Editing a minibinder against polynucleotide kinase

Target, polynucleotide kinase: MKKHKTIFCDIDGTIFKYRKFETYKTTDPEVTDMARERLIDWRNRGHMIILTTARPEDYRAHTIKELASNGIPYDRLIMGIERGPRYLINDMDPGKPGIRAFAFNLNRDEGMSKVIIKEED

Starting binder: GLELYGQRIFKTKEEAEEFVKKVAGDDFPIKFTTDVDELLDKDPDIAIAYKSKKAGYYFVMIYR

Backbone model:
């Protein structure tokens, strides 16, 4: 069986088109191109999806409703992270070379059609 | 508190039912709803299968 992976994925600007924070409760989100399809495919392959967002923790209920209403799958929802760059730091196996930390930087709202997660890695 | 025990989305009601049986047991109760607010009511005794009209998928949550 191929090794499952953990995918950390941003919400606003990545899965949902960007909106100003003060409008979240009065507007409906719009899913970006291929975002739902990618996430569903990754879940069907057995990967774990951890959504990360700068939305404050007291927006959790509202955020869950948006995700559910738009058919966005996930395993964990981590809220209240900082708005600045996100770093993923991981060791490498000293006996077997291999990349264990990958990062994708998308243009805002462009969607996820070019995000490819290789099964062999 | 209760922890999220299982969560998945499915195209069909039958797929949602099979997931609940696999995770929580053949006779574990399932509540089908179109009211998204019911996903927020954590209940260890029943699975909630919410059908989103906008997305057309069943969003299933199970707590323990």
């Amino acid at each position: 069986m191929k090794k499952h992976k953990t995918i950390f994925c941003d919400i606003d600007g990545t899965i949902f088109k960007y909106r100003k924070f003060e409008t979240y409760k009065t507007t409906d989100p719009e899913v970006t191109d291929m975002a739902r399809e990618r996430l569903i495919d990754w879940r069907n392959r057995g990967h774990m999806i951890i959504l990360t967002t700068a939305r404050p923790e007291d927006y959790r209920a509202h955020t869950i409703k948006e995700l559910a209403s738009n058919g966005i799958p996930y395993d964990r929802l981590i809220m209240g992270i900082e708005r600045g760059p996100r770093y993923l730091i991981n060791d490498m196996d000293p006996g077997k070379p291999g990349i264990r930390a990958f990062a994708f930087n998308l243009n805002r709202d462009e969607g996820m059609s070019k995000v490819i997660i290789k099964e062999e890695d | 508190g209760l922890e999220l025990y299982g969560q998945r989305i499915f195209k069909t009601k039958e797929e949602a039912e099979e997931f609940v049986k696999k995770v929580a047991g053949d006779d574990f109760p399932i509540k089908f709803t179109t009211d998204v607010d019911e996903l927020l009511d954590k209940d260890p005794d029943i699975a909630i299968a919410y059908k989103s009209k906008k997305a057309g998928y069943y969003f299933v949550m199970i707590y323990r």

All structures and binding outcomes here are computed predictions, not measurements.

Step 1 makes D37E/Y50A/Y57H in the binder's second helix and third and fourth strands. The starting design has no reliable pose, so the old residues have no assignable contacts. This variant is predicted to bind worse. Its placement is also uncertain, leaving the drop unexplained, and the starting design remains the current lead.

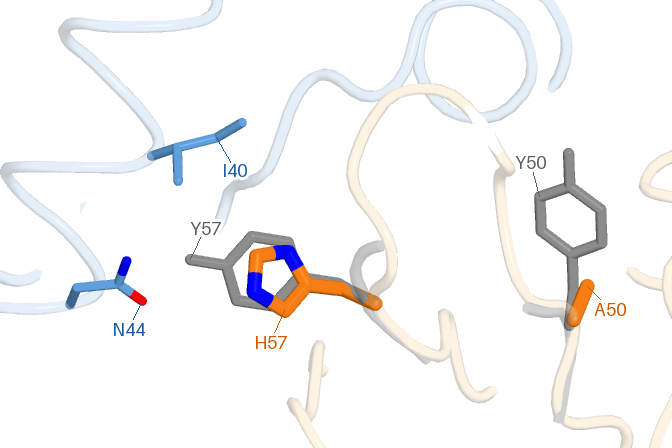
Y57H and Y50A near target I40 and N44, with the old binder overlaid on the new pose, old side chains in gray, new ones in orange and target residues in blue. Only one of the repeated predictions is pictured each time, with dashes for its possible hydrogen bonds; only those that persist from model to model count as bonds in the text.

Step 2 tries R8W/I9M/F59D in the binder's first and fourth strands, again without known contacts. The variant is expected to lose affinity. No trustworthy pose emerges, and no single edit can be blamed.

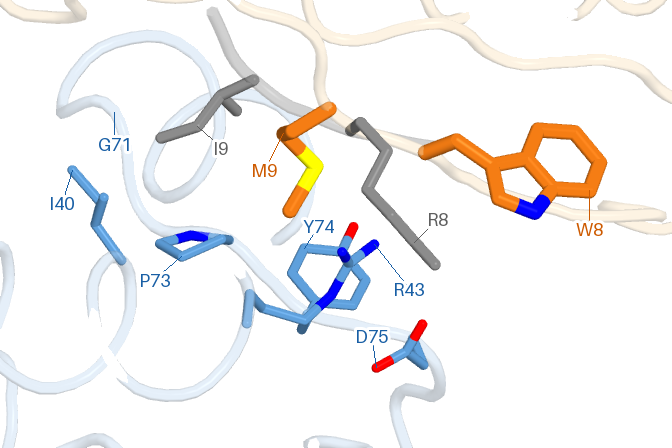
I9M and R8W with target I40, R43 and P73.

Step 3 makes I9V alone, trimming one carbon from a first-strand residue whose partners are still undefined. It seems from the prediction that this variant binds more strongly than the current lead. A credible pose appears, with V9 against target I40, G71 and P73. The smaller branched side chain probably fits this nonpolar patch more easily. I9V is carried forward.

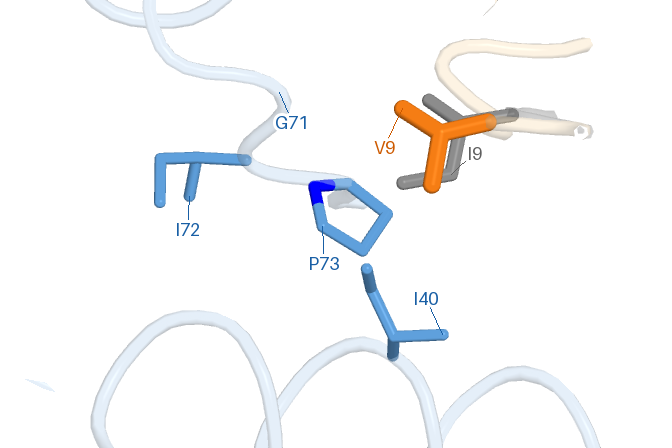
I9V with target I40, G71 and P73.

Step 4 combines Q7V/A55S/F59I. Binder loop residue Q7 rests on target Y74, pairs with it backbone to backbone, and makes further hydrogen bonds to the Y74 and D75 main chain. Binder A55, in another loop, touches target N70, while F59 lies against target A68 and Y74. Here the predicted binding is better.

V7 keeps only the Y74 packing and backbone pairing. S55 still touches N70 and adds a hydrogen bond to the target S69 backbone, and I59 meets target A68 and G71. Elsewhere, binder L4 reaches target Y74, Y5 makes a backbone hydrogen bond to target R76, and K54 forms a salt bridge with target D28. This step cannot divide the credit, and all three edits join the current lead.

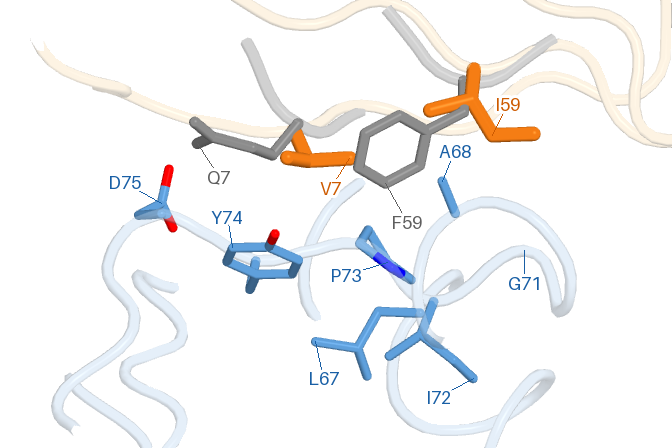
Q7V and F59I with target A68, G71, Y74 and D75.

Step 5 is Y5F, in a binder loop, where the tyrosine leans on target R76 and hydrogen-bonds to it through the backbone. The variant should keep about the same affinity in the model. F5 retains the bond but loses the packing, suggesting that the hydroxyl and that packing matter little. Y5 stays.

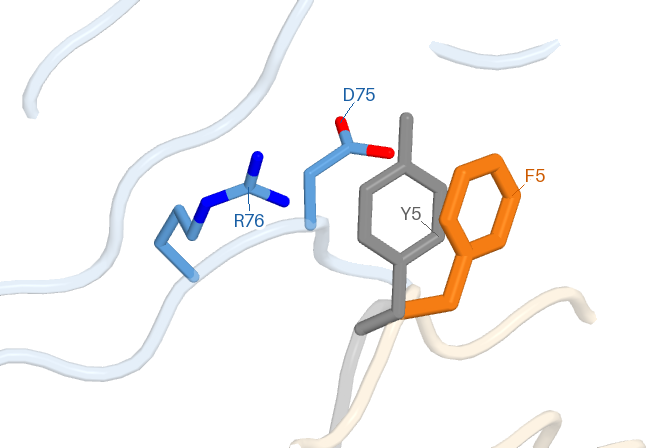
Y5F with target D75 and R76.

Step 6, V7Q, restores the binder's original glutamine where valine touches target Y74 and pairs with its backbone. The modelled binding is stronger than the current lead's. Q7 holds both interactions and also reaches target A68, although the binder's L4 contact and Y5 bond disappear. The longer side chain may help by spanning the target's loop and neighbouring helix. V7Q is kept, and the result implies that step 4 owed its gain to A55S, F59I or both.

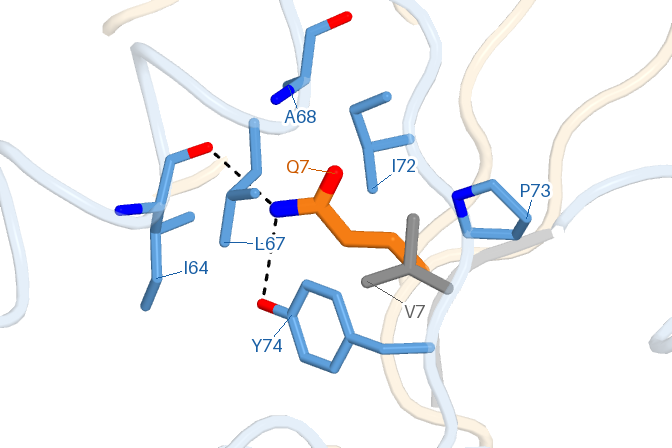
V7Q with target A68 and Y74.

Step 7 tests V9L, where the binder's valine sits against target I40, G71 and P73. The prediction this time is much worse binding. Leucine touches the same residues, but binder Y50 and S55 lose their hydrogen bonds to target S69, and Y57 leaves target R36. As with the original isoleucine, extra bulk may keep the binder from seating closely. V9 stays.

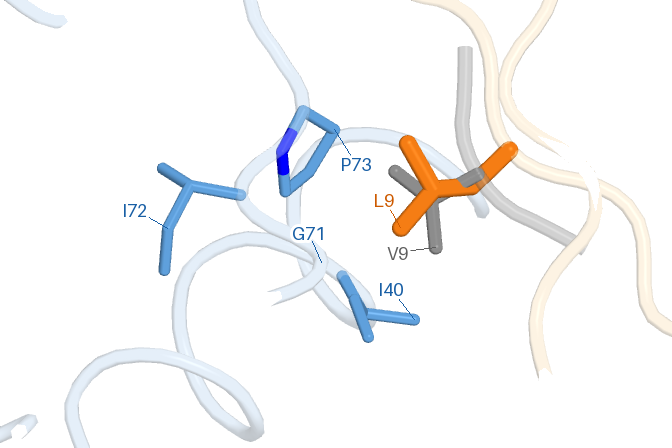
V9L with target I40, G71 and P73.

Step 8 makes G6D, at a binder loop glycine that only grazes target Y74 and D75. A large loss of affinity is expected. The variant has no dependable pose, so any reason is tentative: the loop may need glycine's backbone freedom, or the new acid may repel target D75. The edit is dropped.

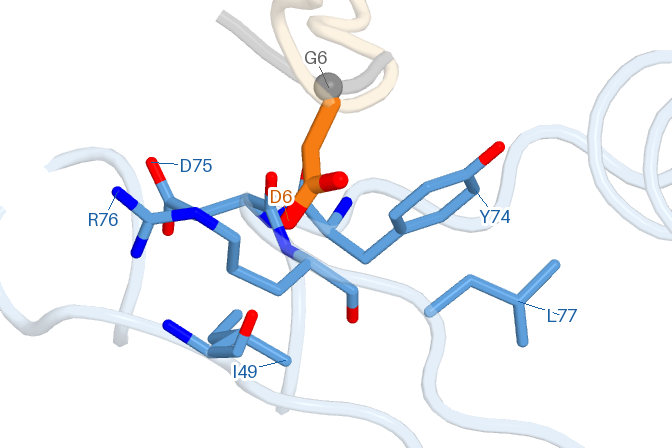
G6D near target Y74, D75 and R76, with the variant overlaid on the earlier pose.

Step 9 shortens binder Q7 by one carbon with Q7N. The glutamine contacts target A68 and Y74 and shares a backbone hydrogen bond with Y74. The variant appears, by computation, to bind far less strongly than the current lead. N7 preserves the Y74 interactions but misses A68, as valine did. Reach therefore seems to matter more than the amide alone, though one lost contact hardly explains so large a drop. Q7 stays.

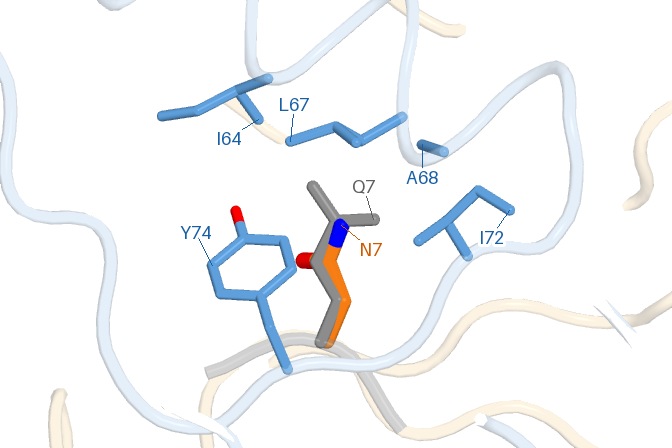
Q7N with target A68 and Y74.

Step 10 combines V9P/D37Q/M61K. Binder V9 covers target I40, G71 and P73, D37 forms a salt bridge with target K65, and M61, on the fourth strand, just brushes target I64 and Y74. Predicted binding comes out far worse, and the pose becomes uncertain. Proline could distort the strand, glutamine removes the charge pairing, and lysine brings a charge near nonpolar surface. These effects cannot be separated, and none of the edits is kept.

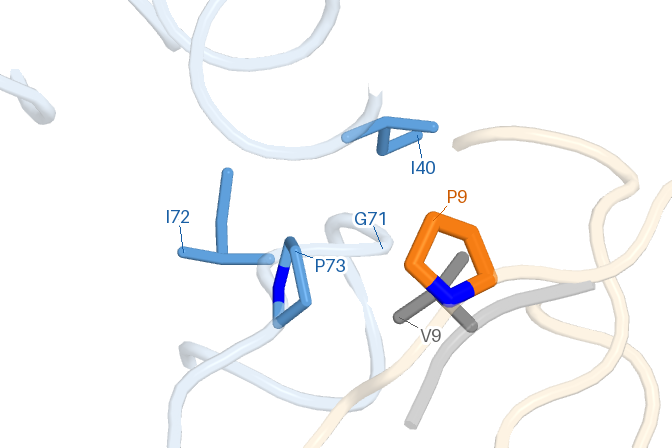
V9P near target I40, G71 and P73, with the variant overlaid on the earlier pose.

Step 11 is S52D, on the binder's third strand, where serine touches target S69 and hydrogen-bonds to its backbone. The variant is predicted to lose affinity. D52 still touches S69 but lacks the bond, plausibly because a carboxylate cannot donate one as a hydroxyl can. Binder Y50 also loses its bond to S69, and K54 its bonds to target P29 and N70. S52 stays.

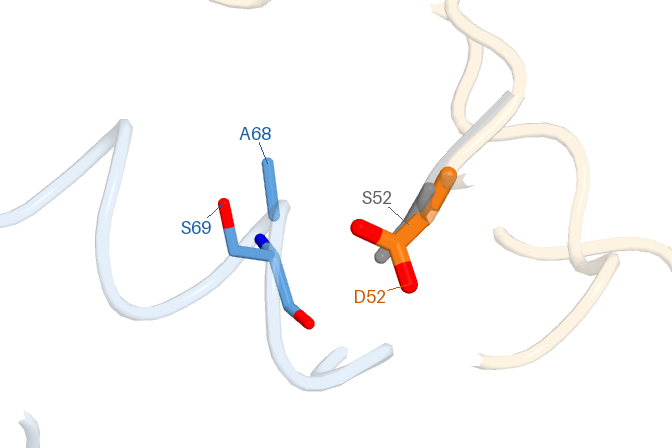
S52D with target A68 and S69.

Step 12 tries R8H in the binder's first strand. The arginine lies against target R43, despite their like charges, and forms a salt bridge with target D75. In the model, the variant binds far less strongly than the current lead. H8 touches and hydrogen-bonds to R43, but the salt bridge is gone, as is binder S55's bond to target S69. Pairing with D75 probably outweighs any repulsion from R43, and R8 stays.

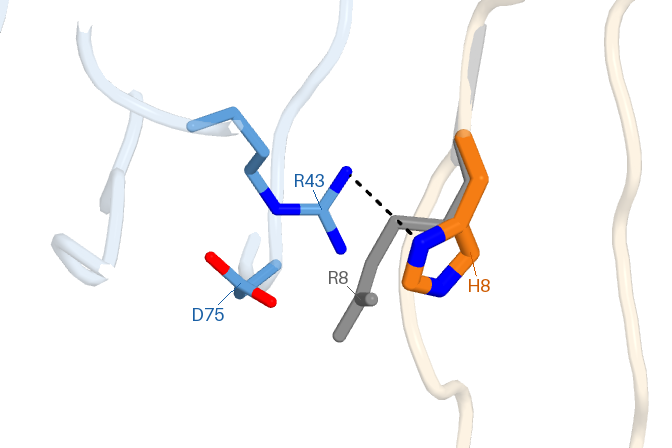
R8H with target R43 and D75.

Step 13 makes V9Q at the binder valine facing target I40, G71 and P73. The computed result is much poorer binding. Q9 keeps I40 and P73 but loses G71, and the binder's Y50, S55 and Y57 lose the same interactions as with leucine. That shared pattern points to size as a problem, with polarity a possible added cost. The edit is dropped.

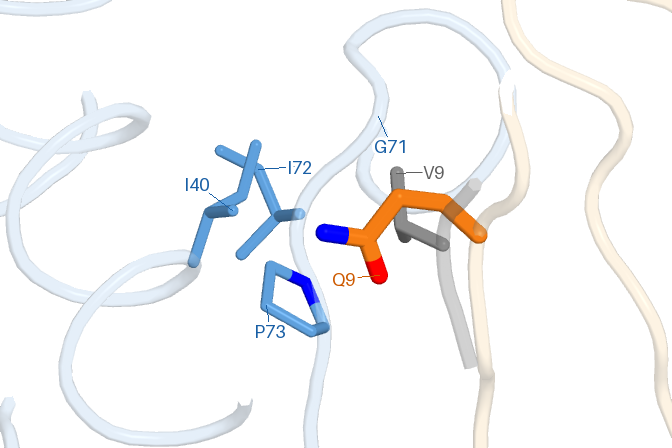
V9Q with target I40, G71 and P73.

Step 14 tests V36F on the binder's second helix, where valine rests against target K65. Affinity is expected to fall sharply. The ring touches target I64, K65 and A68, while binder E3 and K54 gain contacts with target R76 and D28, respectively. However, binder D37 loses its K65 salt bridge, and L40 leaves target A61 and K65. The ring likely wedges the helices apart, so V36 stays.

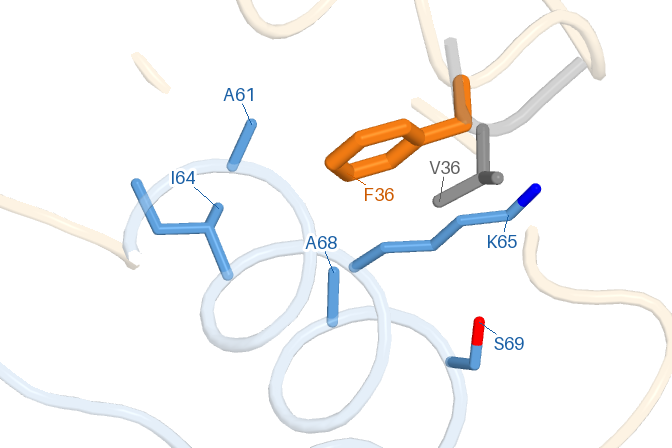
V36F with target I64, K65 and A68.

Step 15 is I59M, on the binder's fourth strand, where isoleucine contacts target A68. Modelling suggests far weaker binding than the current lead's. M59 also touches A68, but binder Q7 no longer does, and R8 loses its salt bridge with target D75. Compact, branched isoleucine may support the neighbouring contacts better than flexible methionine. I59 stays.

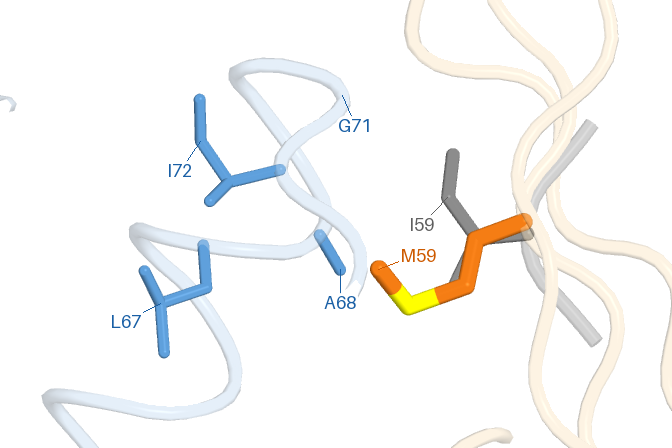
I59M with target A68 and G71.

Step 16 makes R8F, replacing the binder arginine that lies against target R43 and pairs with target D75. This variant is predicted to bind much worse. F8 still touches R43, binder Q7 gains a backbone hydrogen bond to it, and binder L4 meets target Y74. As with histidine, the D75 salt bridge is missing, and the new contacts apparently cannot replace it. R8 stays.

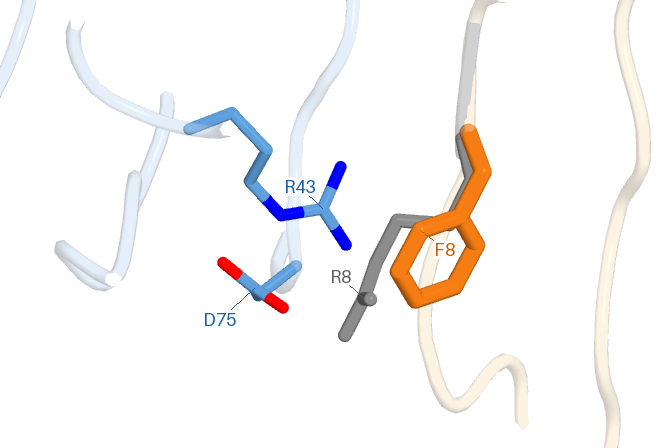
R8F with target R43 and D75.

The best design is the one from step 6, carrying I9V/A55S/F59I. It has a confidently modelled interface and is predicted to bind far better than the start.

Final binder: GLELYGQRVFKTKEEAEEFVKKVAGDDFPIKFTTDVDELLDKDPDIAIAYKSKKSGYYIVMIYR

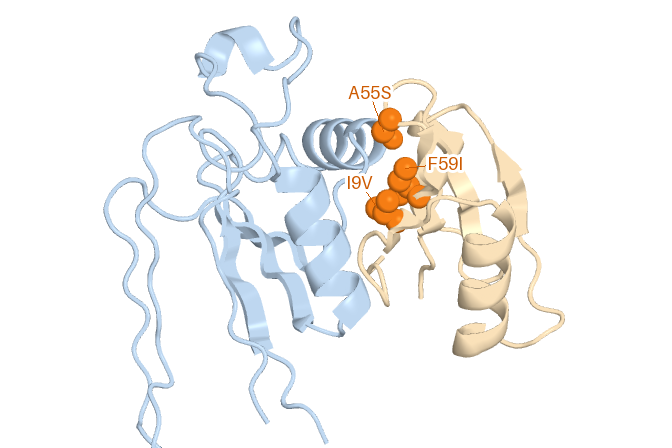
The whole final complex, with the target in pale blue, the binder in pale orange and side chains that differ from the start as orange spheres.

For this target, the predictions favor a close fit centred on binder positions 7 to 9. Glutamine at 7 spans target A68 and Y74 while pairing with the Y74 backbone, arginine at 8 meets target D75, and a small valine at 9 fits target I40, G71 and P73. Glycine is preferred just before them, at 6.

Along the target helix, the favored binder has compact nonpolar residues at 36 and 59, against K65 and A68. Its D37 pairs with target K65, and its L40 covers target A61, I64 and K65. Binder Y50, S52, K54 and S55 supply hydrogen bonds around target S69 and N70, while Y57 rests on target R36 and I40. Of these polar and aromatic residues, only S52 is tested alone.

The predictions argue against extra bulk at binder positions 9 and 36, shorter side chains at 7, loss of the positive charge at 8, aspartate at 6 or 52, and methionine at 59. A residue that adds contacts of its own can still lower predicted affinity when its neighbours lose theirs.